Changing an antibody Fv against bacterial ribosomal protein uS17

An isoleucine in a loop, flanked by a proline and a tyrosine, was the landmark of this site on uS17, a protein of the bacterial small ribosomal subunit. The structures and outcomes below all came from computation, and real binding could differ.

Target sequence: MKKLTGTIVSDKMDKTRTVAVVEKRRHPIYDKAFTVTGKIKAHDEKNEFVSGDVVEIVPVRPISKDKAWKIVKKVK

Starting Fv: VH: EVKLLESGPGLVAPSESLSITCTISGFSLTDYAVSWIRQPPGKGLEWLGVILSSGKKYFNSLFKSRLSITRDNSKSQVFLEMDSLQTDDTAMYYCAKIDKGAIMDYWGQGTSVTVSS VL: EIVMTQSPKFMSTSIGDRVNITCKATQNVGNAVTWYQQKPGQSPQALIFLAIFQMTGVPARFTGSGSGTDFTLTINNVKSEDLADYFCLQDYALPFTFGSGTKLEIK

In silico complex, binder last:
């Protein structure tokens, strides 16, 4: 099971948080590591996480039409 | 606004050479790489090669002996040359901009090339 | 060369359905997979990068999953504008290779 860590950047939706995940990437052509930021919508059943929280998310079966991840814990 | 436009010969005889020009606007070739991709009729996409912002080039090994990619930064143009065309080189040919995340984020509309006697 | 095998080749679905399109690599490509959509008469457009992240402006109903050798593009709540061909691309190793493609038709 792949786990990702990211920072919540939006908590405006009921039971849904937008999580910004920073990935380091080394590309075979560009020669050096660089960072890419992607955003993922993750489920927060109890609305307990807020913008600014650093959280751990895991993949799940889709809970709604636009959520395939859930927040499992706050790490910061 | 980022745009790419391919311009090619349309029809090429077998064993002849192909030359396609990709004219770009809205970005500099010294800032972003440009890739070449083709799509045979009714089939999938084939990656041909890339010229990096540094001018360094990489080619798909299946085509490397036949391909040349060059550019003219002052004219905002990238050139694809392909030698010894055969009928199975018939395809739509695209150029595409590569963003800072290594993704082909903008594609040209493509130019159709038919190889026929 | 890393071969990307897509399935299905063709799919006919109804508006509102959930669709899964899979891409399998002949070797581990990490997360270096991009999904492209090509609507009829148009150039491809990137939907999902690094296997799971949406490109800016892509509707949330498009999601990507997987890592290593097995990757899935999921389209939830299919709409009429989703009629297109779909391709995966690996850029883990040269030469970069596209999947064979999936044609999605709407009933």
């Amino acid at each position: 099971m792949k786990k990702l860590t990211g920072t919540i950047v939006s908590d405006k939706m009921d039971k849904t948080r937008t999580v910004a995940v920073v990935e380091k990437r080394r590309h075979p052509i560009y020669d050096k590591a660089f960072t890419v930021t992607g955003k993922i919508k993750a489920h927060d059943e109890k609305n307990e996480f807020v913008s600014g929280d650093v959280v751990e998310i895991v993949p799940v079966r889709p809970i709604s039409k636009d959520k395939a991840w859930k927040i499992v814990k706050k790490v910061k | 606004e980022v745009k790419l436009l391919e311009s090619g010969p349309g029809l090429v005889a077998p064993s002849e050479s192909l030359s396609i020009t990709c004219t770009i606007s809205g970005f500099s070739l010294t800032d972003y790489a440009v890739s070449w991709i083709r799509q045979p009729p009714g089939k999938g996409l084939e990656w041909l090669g890339v010229i990096l912002s540094s001018g360094k080039k990489y080619f798909n090994s299946l085509f490397k002996s036949r391909l040349s990619i060059t550019r003219d930064n002052s004219k905002s143009q990238v050139f694809l040359e392909m030698d010894s065309l055969q009928t199975d080189d018939t395809a739509m040919y695209y150029c595409a901009k590569i963003d800072k995340g290594a993704i082909m984020d903008y594609w040209g509309q493509g130019t159709s090339v038919t190889v026929s006697s | 060369e890393i071969v990307m095998t897509q399935s299905p080749k063709f799919m006919s679905t109804s508006i509102g359905d959930r669709v899964n399109i899979t891409c399998k690599a002949t070797q581990n490509v990490g997360n270096a997979v991009t999904w492209y959509q090509q609507k009829p008469g148009q150039s491809p457009q990137a939907l999902i990068f690094l296997a799971i992240f949406q490109m800016t402006g892509v509707p949330a109903r498009f999601t990507g999953s997987g890592s290593g050798t097995d990757f899935t593009l999921t389209i939830n709540n299919v709409k009429s504008e989703d009629l297109a061909d779909y391709f995966c691309l690996q850029d883990y190793a040269l030469p970069f290779t596209f999947g064979s493609g999936t044609k999605l038709e709407i009933k």

Numbering runs sequentially along each chain, with no antibody scheme applied. At the start, that isoleucine, target I29, lay against heavy L52 and Y58 and light L94 and F96. Light D91 formed a salt bridge with target R25 and a hydrogen bond to target H27, while light CDR-L2 lay across the target's strands. Each variant was built on the baseline, meaning the best design up to that point, and compared with it.

Variant 1. The predicted binding call for light L50R was a loss. This CDR-L2 leucine had rested against target R25 and V36, and with arginine there the complex could not be modelled reliably. A likely reason is that a positive charge replaced a greasy contact right beside the target's own arginine. The leucine stayed.

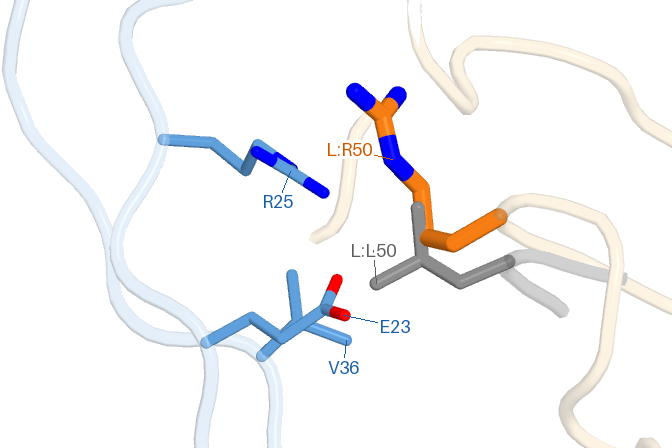
Light L50R near target E23, R25 and V36, with the old side chain gray, the new one orange and target residues blue. These views use one predicted model apiece and draw its polar contacts as dashes; only those that persist from model to model count as bonds in the text.

Variant 2. Introducing light A93I gave no real shift in predicted binding. The CDR-L3 alanine only grazed target P28, and so did the isoleucine, so the extra hydrocarbon apparently found little to cover. A contact appeared elsewhere, between light N77 and target K65, without an evident benefit. The baseline stood.

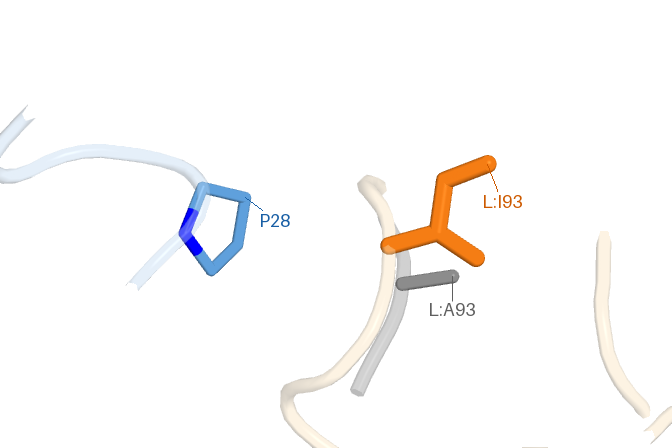
Light A93I beside target P28.

Variant 3. What light F53R did, basically, was reduce predicted binding. The CDR-L2 phenylalanine had covered target V21, E23, G38 and I40, and the arginine version had no dependable placement on the target. Arginine could in principle pair with E23, but this largely nonpolar patch probably suited a flat ring better than a flexible, charged chain. The change was dropped.

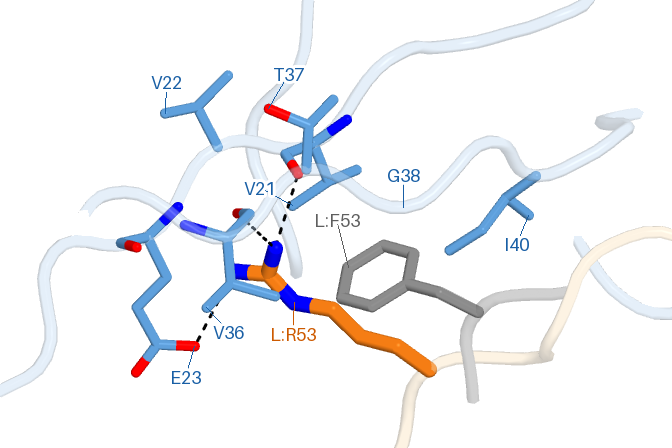
Light F53R with target V21, E23, G38 and I40 among the surrounding residues.

Variant 4. Heavy I98M rendered the binder more potent at binding the target, as modelled. In CDR-H3, the isoleucine had leaned on target Y30, whereas the methionine reached I29. Heavy V50 also met I29, and light D91 settled against target H27, while heavy A102 lost Y30 and light L94 loosened from I29. The unbranched, flexible methionine may have let the target loop seat better between the chains. This became the baseline.

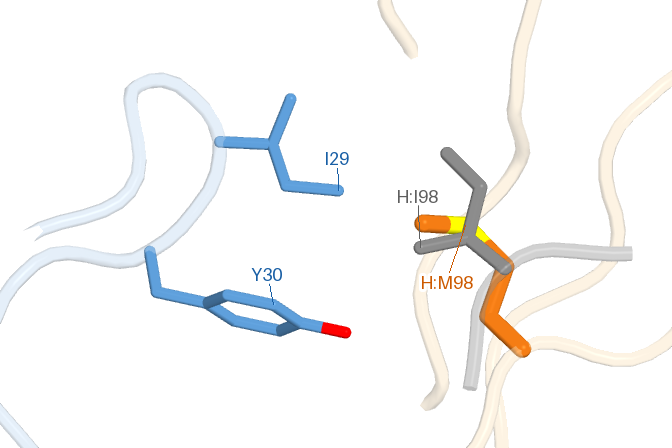
Heavy I98M next to target I29 and Y30.

Variant 5. For heavy G101Y, predicted binding was essentially steady. The CDR-H3 glycine had made a backbone hydrogen bond to target R25. Tyrosine gave that up, lay against target F34 and V36, and hydrogen bonded to the backbone of T37. New backbone hydrogen bonds also linked heavy D99 to target Y30 and light D91 to R25, and heavy A102 regained Y30. The contacts don't explain why so many additions brought no benefit. Glycine was retained.

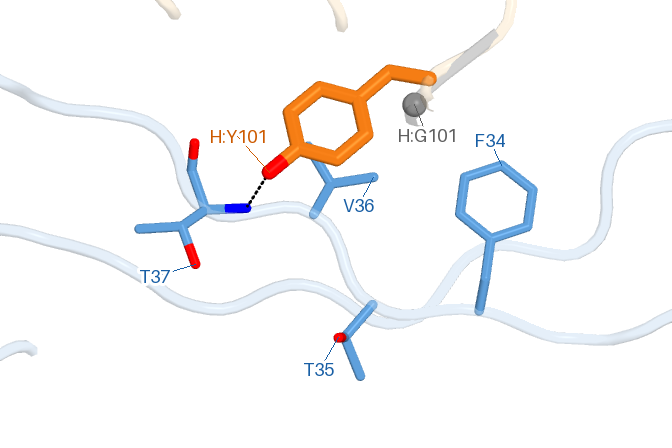
Heavy G101Y alongside target F34, V36 and T37.

Variant 6. With heavy V50I and L52F together, the binder was predicted to grip the target far worse. Both CDR-H2 residues had touched target I29, with L52 also touching Y30, and afterwards no trustworthy complex emerged. Enlarging both at once may have left too little room for the target loop, though this pair alone could not apportion the blame. Neither was kept.

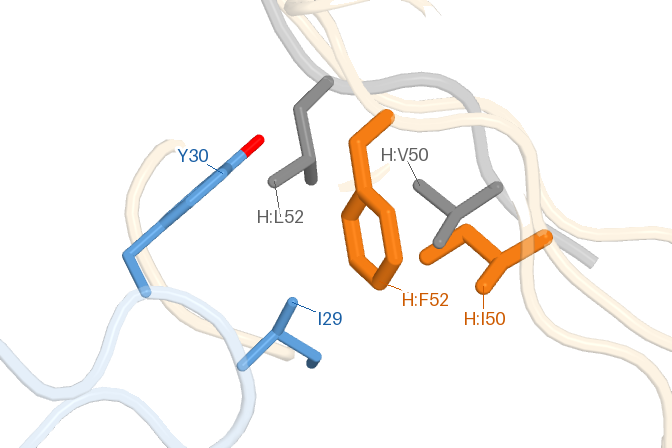
Heavy V50I and L52F around target I29 and Y30.

Variant 7. The computed binding call for heavy Y58F plus light L94F was a loss. Position 58, in CDR-H2, stayed against target I29 without its hydroxyl. In CDR-L3, the leucine had only brushed target P28 and I29, and the phenylalanine made fuller contact with both, but heavy V50 lost I29. Perhaps the added ring nudged the loop away from the heavy chain, although neither change was isolated. The baseline held.

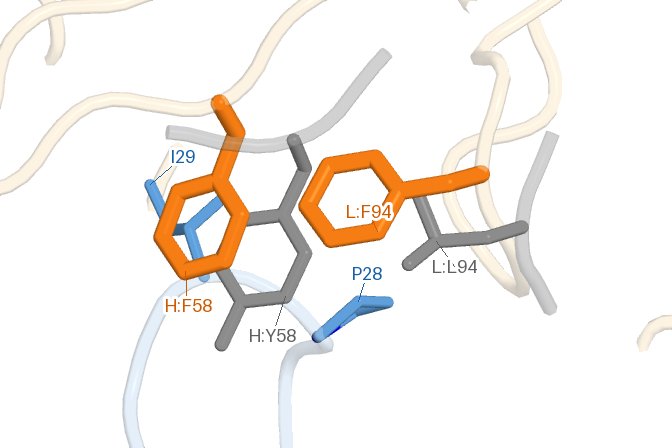
Heavy Y58F and light L94F near target P28 and I29.

Variant 8. Introducing light F53Y brought an improvement in predicted binding. The ring still covered target V21, E23, G38 and I40, now touched K39 too, and its new hydroxyl allowed a hydrogen bond to E23. Light L50 also came against E23. Unlike arginine, tyrosine seems to have served both sides of this patch, covering the nonpolar part and offering a donor to the carboxylate. It joined heavy I98M in the baseline.

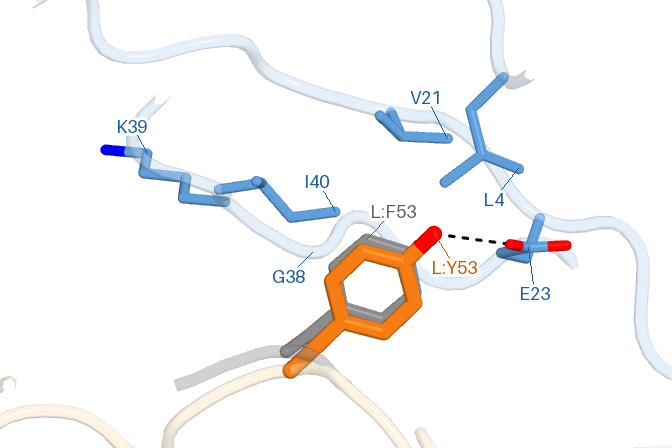
Light F53Y over target V21, E23, G38, K39 and I40.

Variant 9. Light G30E basically left predicted binding as it was. Neither the glycine nor the glutamate at this CDR-L1 position had a lasting contact with the target. An acid might look attractive against a protein so rich in lysine and arginine, but this one apparently had no partner within reach. It was not carried forward.

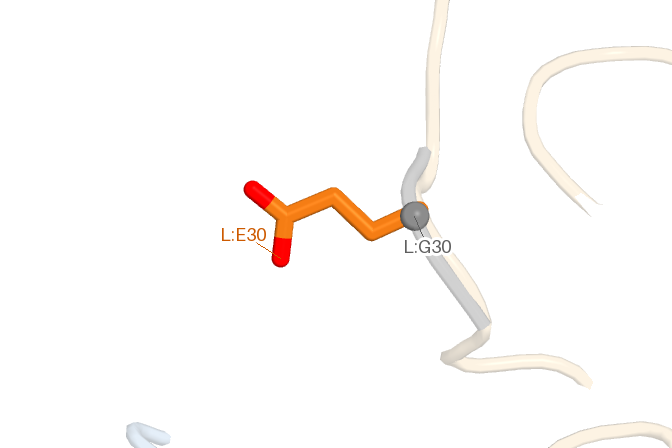
Light G30E, with no target residue close enough to be drawn.

Variant 10. Heavy V50F with light F96L rendered the binder much less potent in the prediction. The new heavy phenylalanine still touched target I29. In CDR-L3, however, F96 had lain against target H27, P28 and I29, and leucine held none of them. Heavy M98 also lost I29, heavy A102 lost H27, and heavy G101 lost its hydrogen bond to R25. Removal of the ring supporting the loop and crowding at position 50 could each have contributed. Both changes were discarded.

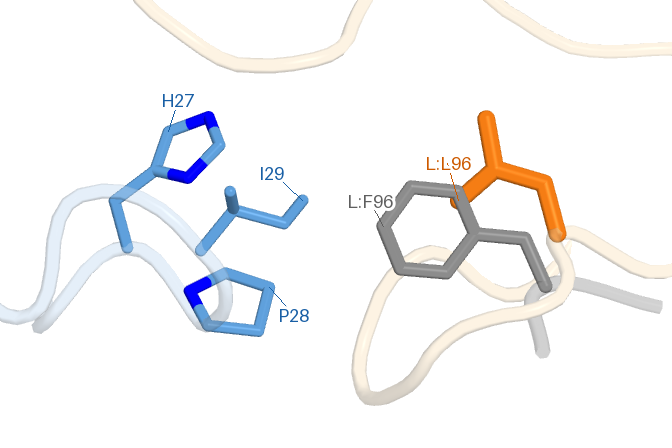
Light F96L beside target H27, P28 and I29.

Variant 11. For heavy A102H, modelled binding was far lower. The CDR-H3 alanine had sat against target H27, and histidine extended that contact to Y30 and F34. Meanwhile heavy V50 and M98 both lost target I29, and light D91 no longer rested against H27. The larger side chain probably acted as a wedge, gaining contacts for itself while displacing the loop. Alanine remained.

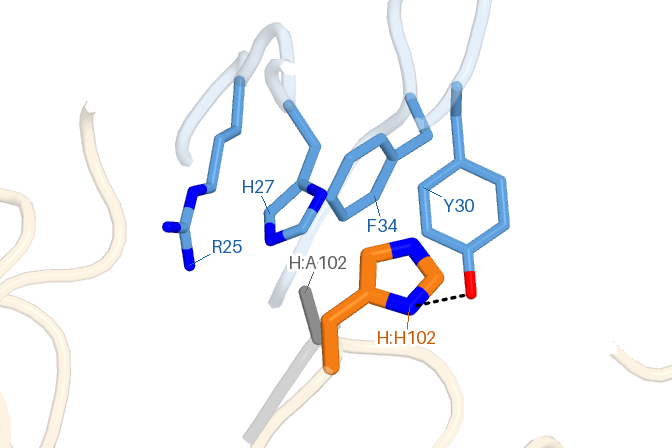
Heavy A102H among target R25, H27, Y30 and F34.

Variant 12. With heavy L52Y and I103V, the binder was expected to grip the target much worse. Tyrosine added target H27 to the leucine's I29 and Y30 contacts, while shortening the CDR-H3 isoleucine removed a faint touch on target R25. Heavy S54 gained a hydrogen bond to Y30 and light D91 a backbone one to R25. Against that, heavy V50 and M98 lost I29 and heavy G101 lost its bond to R25. Bulk at 52 may have shifted the loop, but the valine's share was unknown. The pair was dropped.

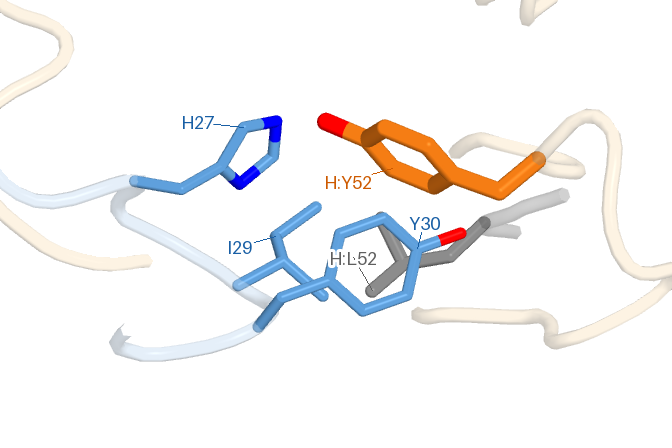
Heavy L52Y near target H27, I29 and Y30.

Variant 13. The predicted binding call for light I52K was a loss. In the baseline, this CDR-L2 isoleucine touched target I40 and W69. Lysine kept W69, exchanged I40 for L4 and formed a salt bridge with target E23. Light N31 also hydrogen bonded to E23, while light L50 lost its contact there. The salt bridge possibly did not repay the cost of putting a charge among nonpolar side chains. Isoleucine stayed.

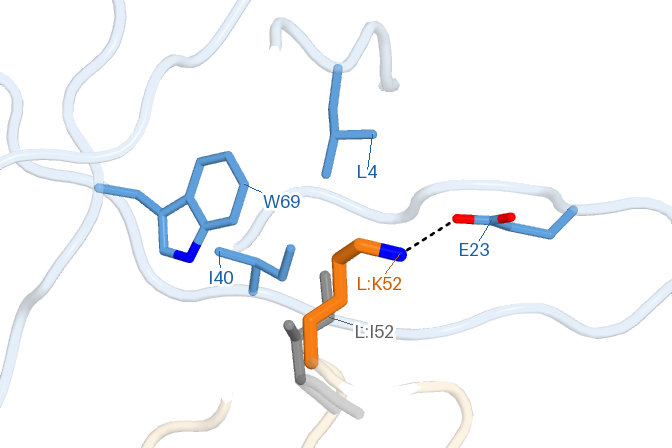
Light I52K with target L4, E23, I40 and W69.

Variant 14. Introducing heavy L52F by itself produced a decline in predicted binding. Phenylalanine touched target I29 and Y30, just as leucine had. But heavy V50 lost I29, and light D91 lost both its hydrogen bond and its close contact with target H27, while gaining a backbone bond to R25. This isolated a cost of the ring at heavy 52 and supported the crowding explanation for variants 6 and 12. The baseline was unchanged.

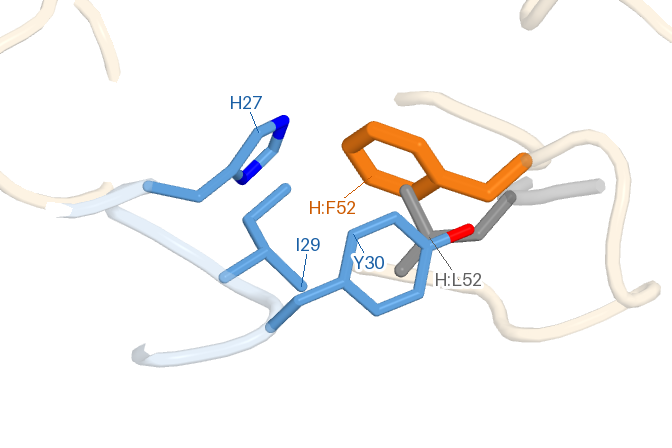
Heavy L52F next to target H27, I29 and Y30.

Variant 15. What light I52N and Y53G did together was sharply reduce predicted binding. The isoleucine had touched target I40 and W69, and the tyrosine had covered the patch from V21 to I40 across the strands and bonded to E23. With a small polar residue and a glycine in their place, the binder's position became uncertain. The pair presumably stripped away much of CDR-L2's nonpolar footing, and it was not kept.

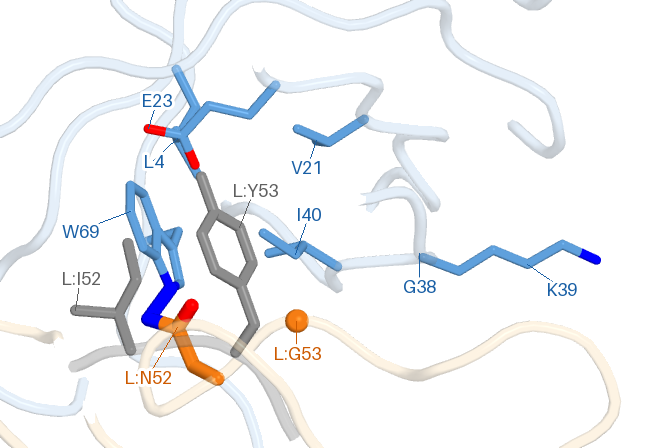
Light I52N and Y53G facing target V21, E23, G38, I40 and W69.

Variant 16. Heavy Y58V rendered the binder neither more nor less potent, by prediction. Valine touched target I29 as tyrosine had. That suggested a modest nonpolar side chain was enough here, with neither ring nor hydroxyl essential. The baseline kept its tyrosine.

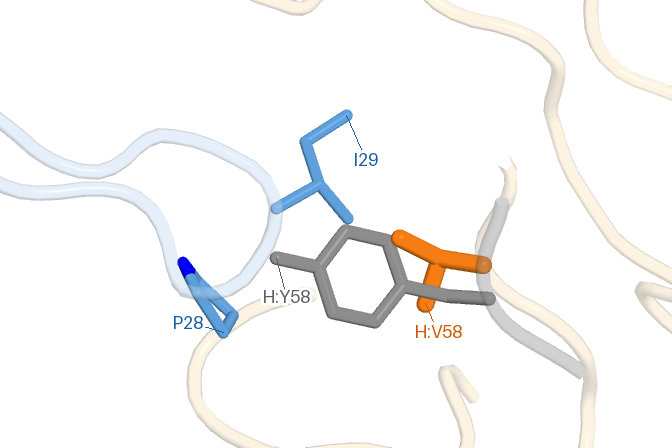
Heavy Y58V beside target P28 and I29.

Variant 17. For heavy L52G with Y58F, predicted binding was higher. Glycine gave up the leucine's contacts with target I29 and Y30, phenylalanine stayed against I29, and light L94 came into firmer contact with target P28. Removing bulk at 52 may have let the loop settle, which would fit the results with rings there. Still, neither change was tested alone, so the gain belonged to the pair. Both were kept.

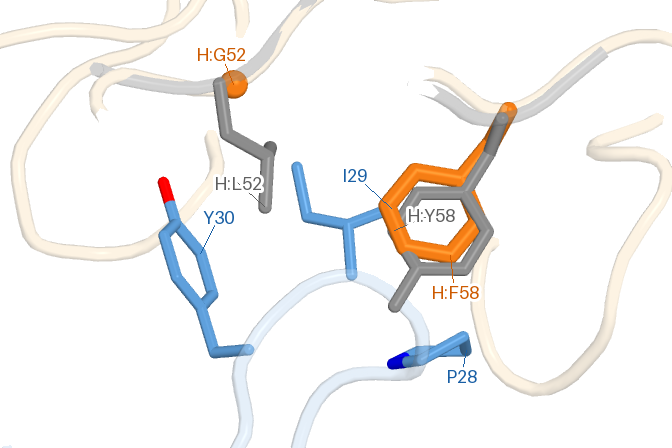
Heavy L52G and Y58F around target P28, I29 and Y30.

Variant 17 was the best design overall, carrying heavy L52G, Y58F and I98M and light F53Y. Its predicted binding was far better than that of the starting Fv, with moderate confidence in the modelled interface.

Final Fv: VH: EVKLLESGPGLVAPSESLSITCTISGFSLTDYAVSWIRQPPGKGLEWLGVIGSSGKKFFNSLFKSRLSITRDNSKSQVFLEMDSLQTDDTAMYYCAKMDKGAIMDYWGQGTSVTVSS VL: EIVMTQSPKFMSTSIGDRVNITCKATQNVGNAVTWYQQKPGQSPQALIFLAIYQMTGVPARFTGSGSGTDFTLTINNVKSEDLADYFCLQDYALPFTFGSGTKLEIK

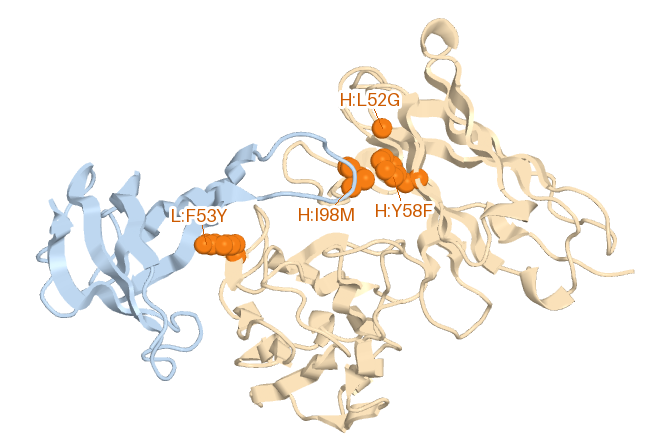
The whole final complex, with the target pale blue, the binder pale orange and side chains that differ from the start as orange spheres.

For this target, the predictions favored a nonpolar cradle with enough room for the loop from H27 to Y30. Heavy V50, F58 and M98 surrounded target I29, the ring of light F96 supported H27, P28 and I29, and light L94 met P28. Methionine was preferred over isoleucine at heavy 98, and small residues suited heavy 52 and 102, while heavy 58 tolerated different sizes. Beside the cradle, the acid of light D91 paired with target R25 and H27, though it was never varied.

On the strands, the predictions favored nonpolar side chains at light 50 and 52 and a tyrosine at light 53, covering target V21, G38 and I40 while hydrogen bonding to E23. Light framework residues A60, N76 and N77 also reached target K65 or D66, but their value was untested. The things to avoid, as modelled, were positive charges at light 50, 52 or 53, shrinking light 52 and 53 together, and rings at heavy 52 or 102. Extra contacts from a larger side chain were a poor guide, especially when they came with a looser hold on target I29.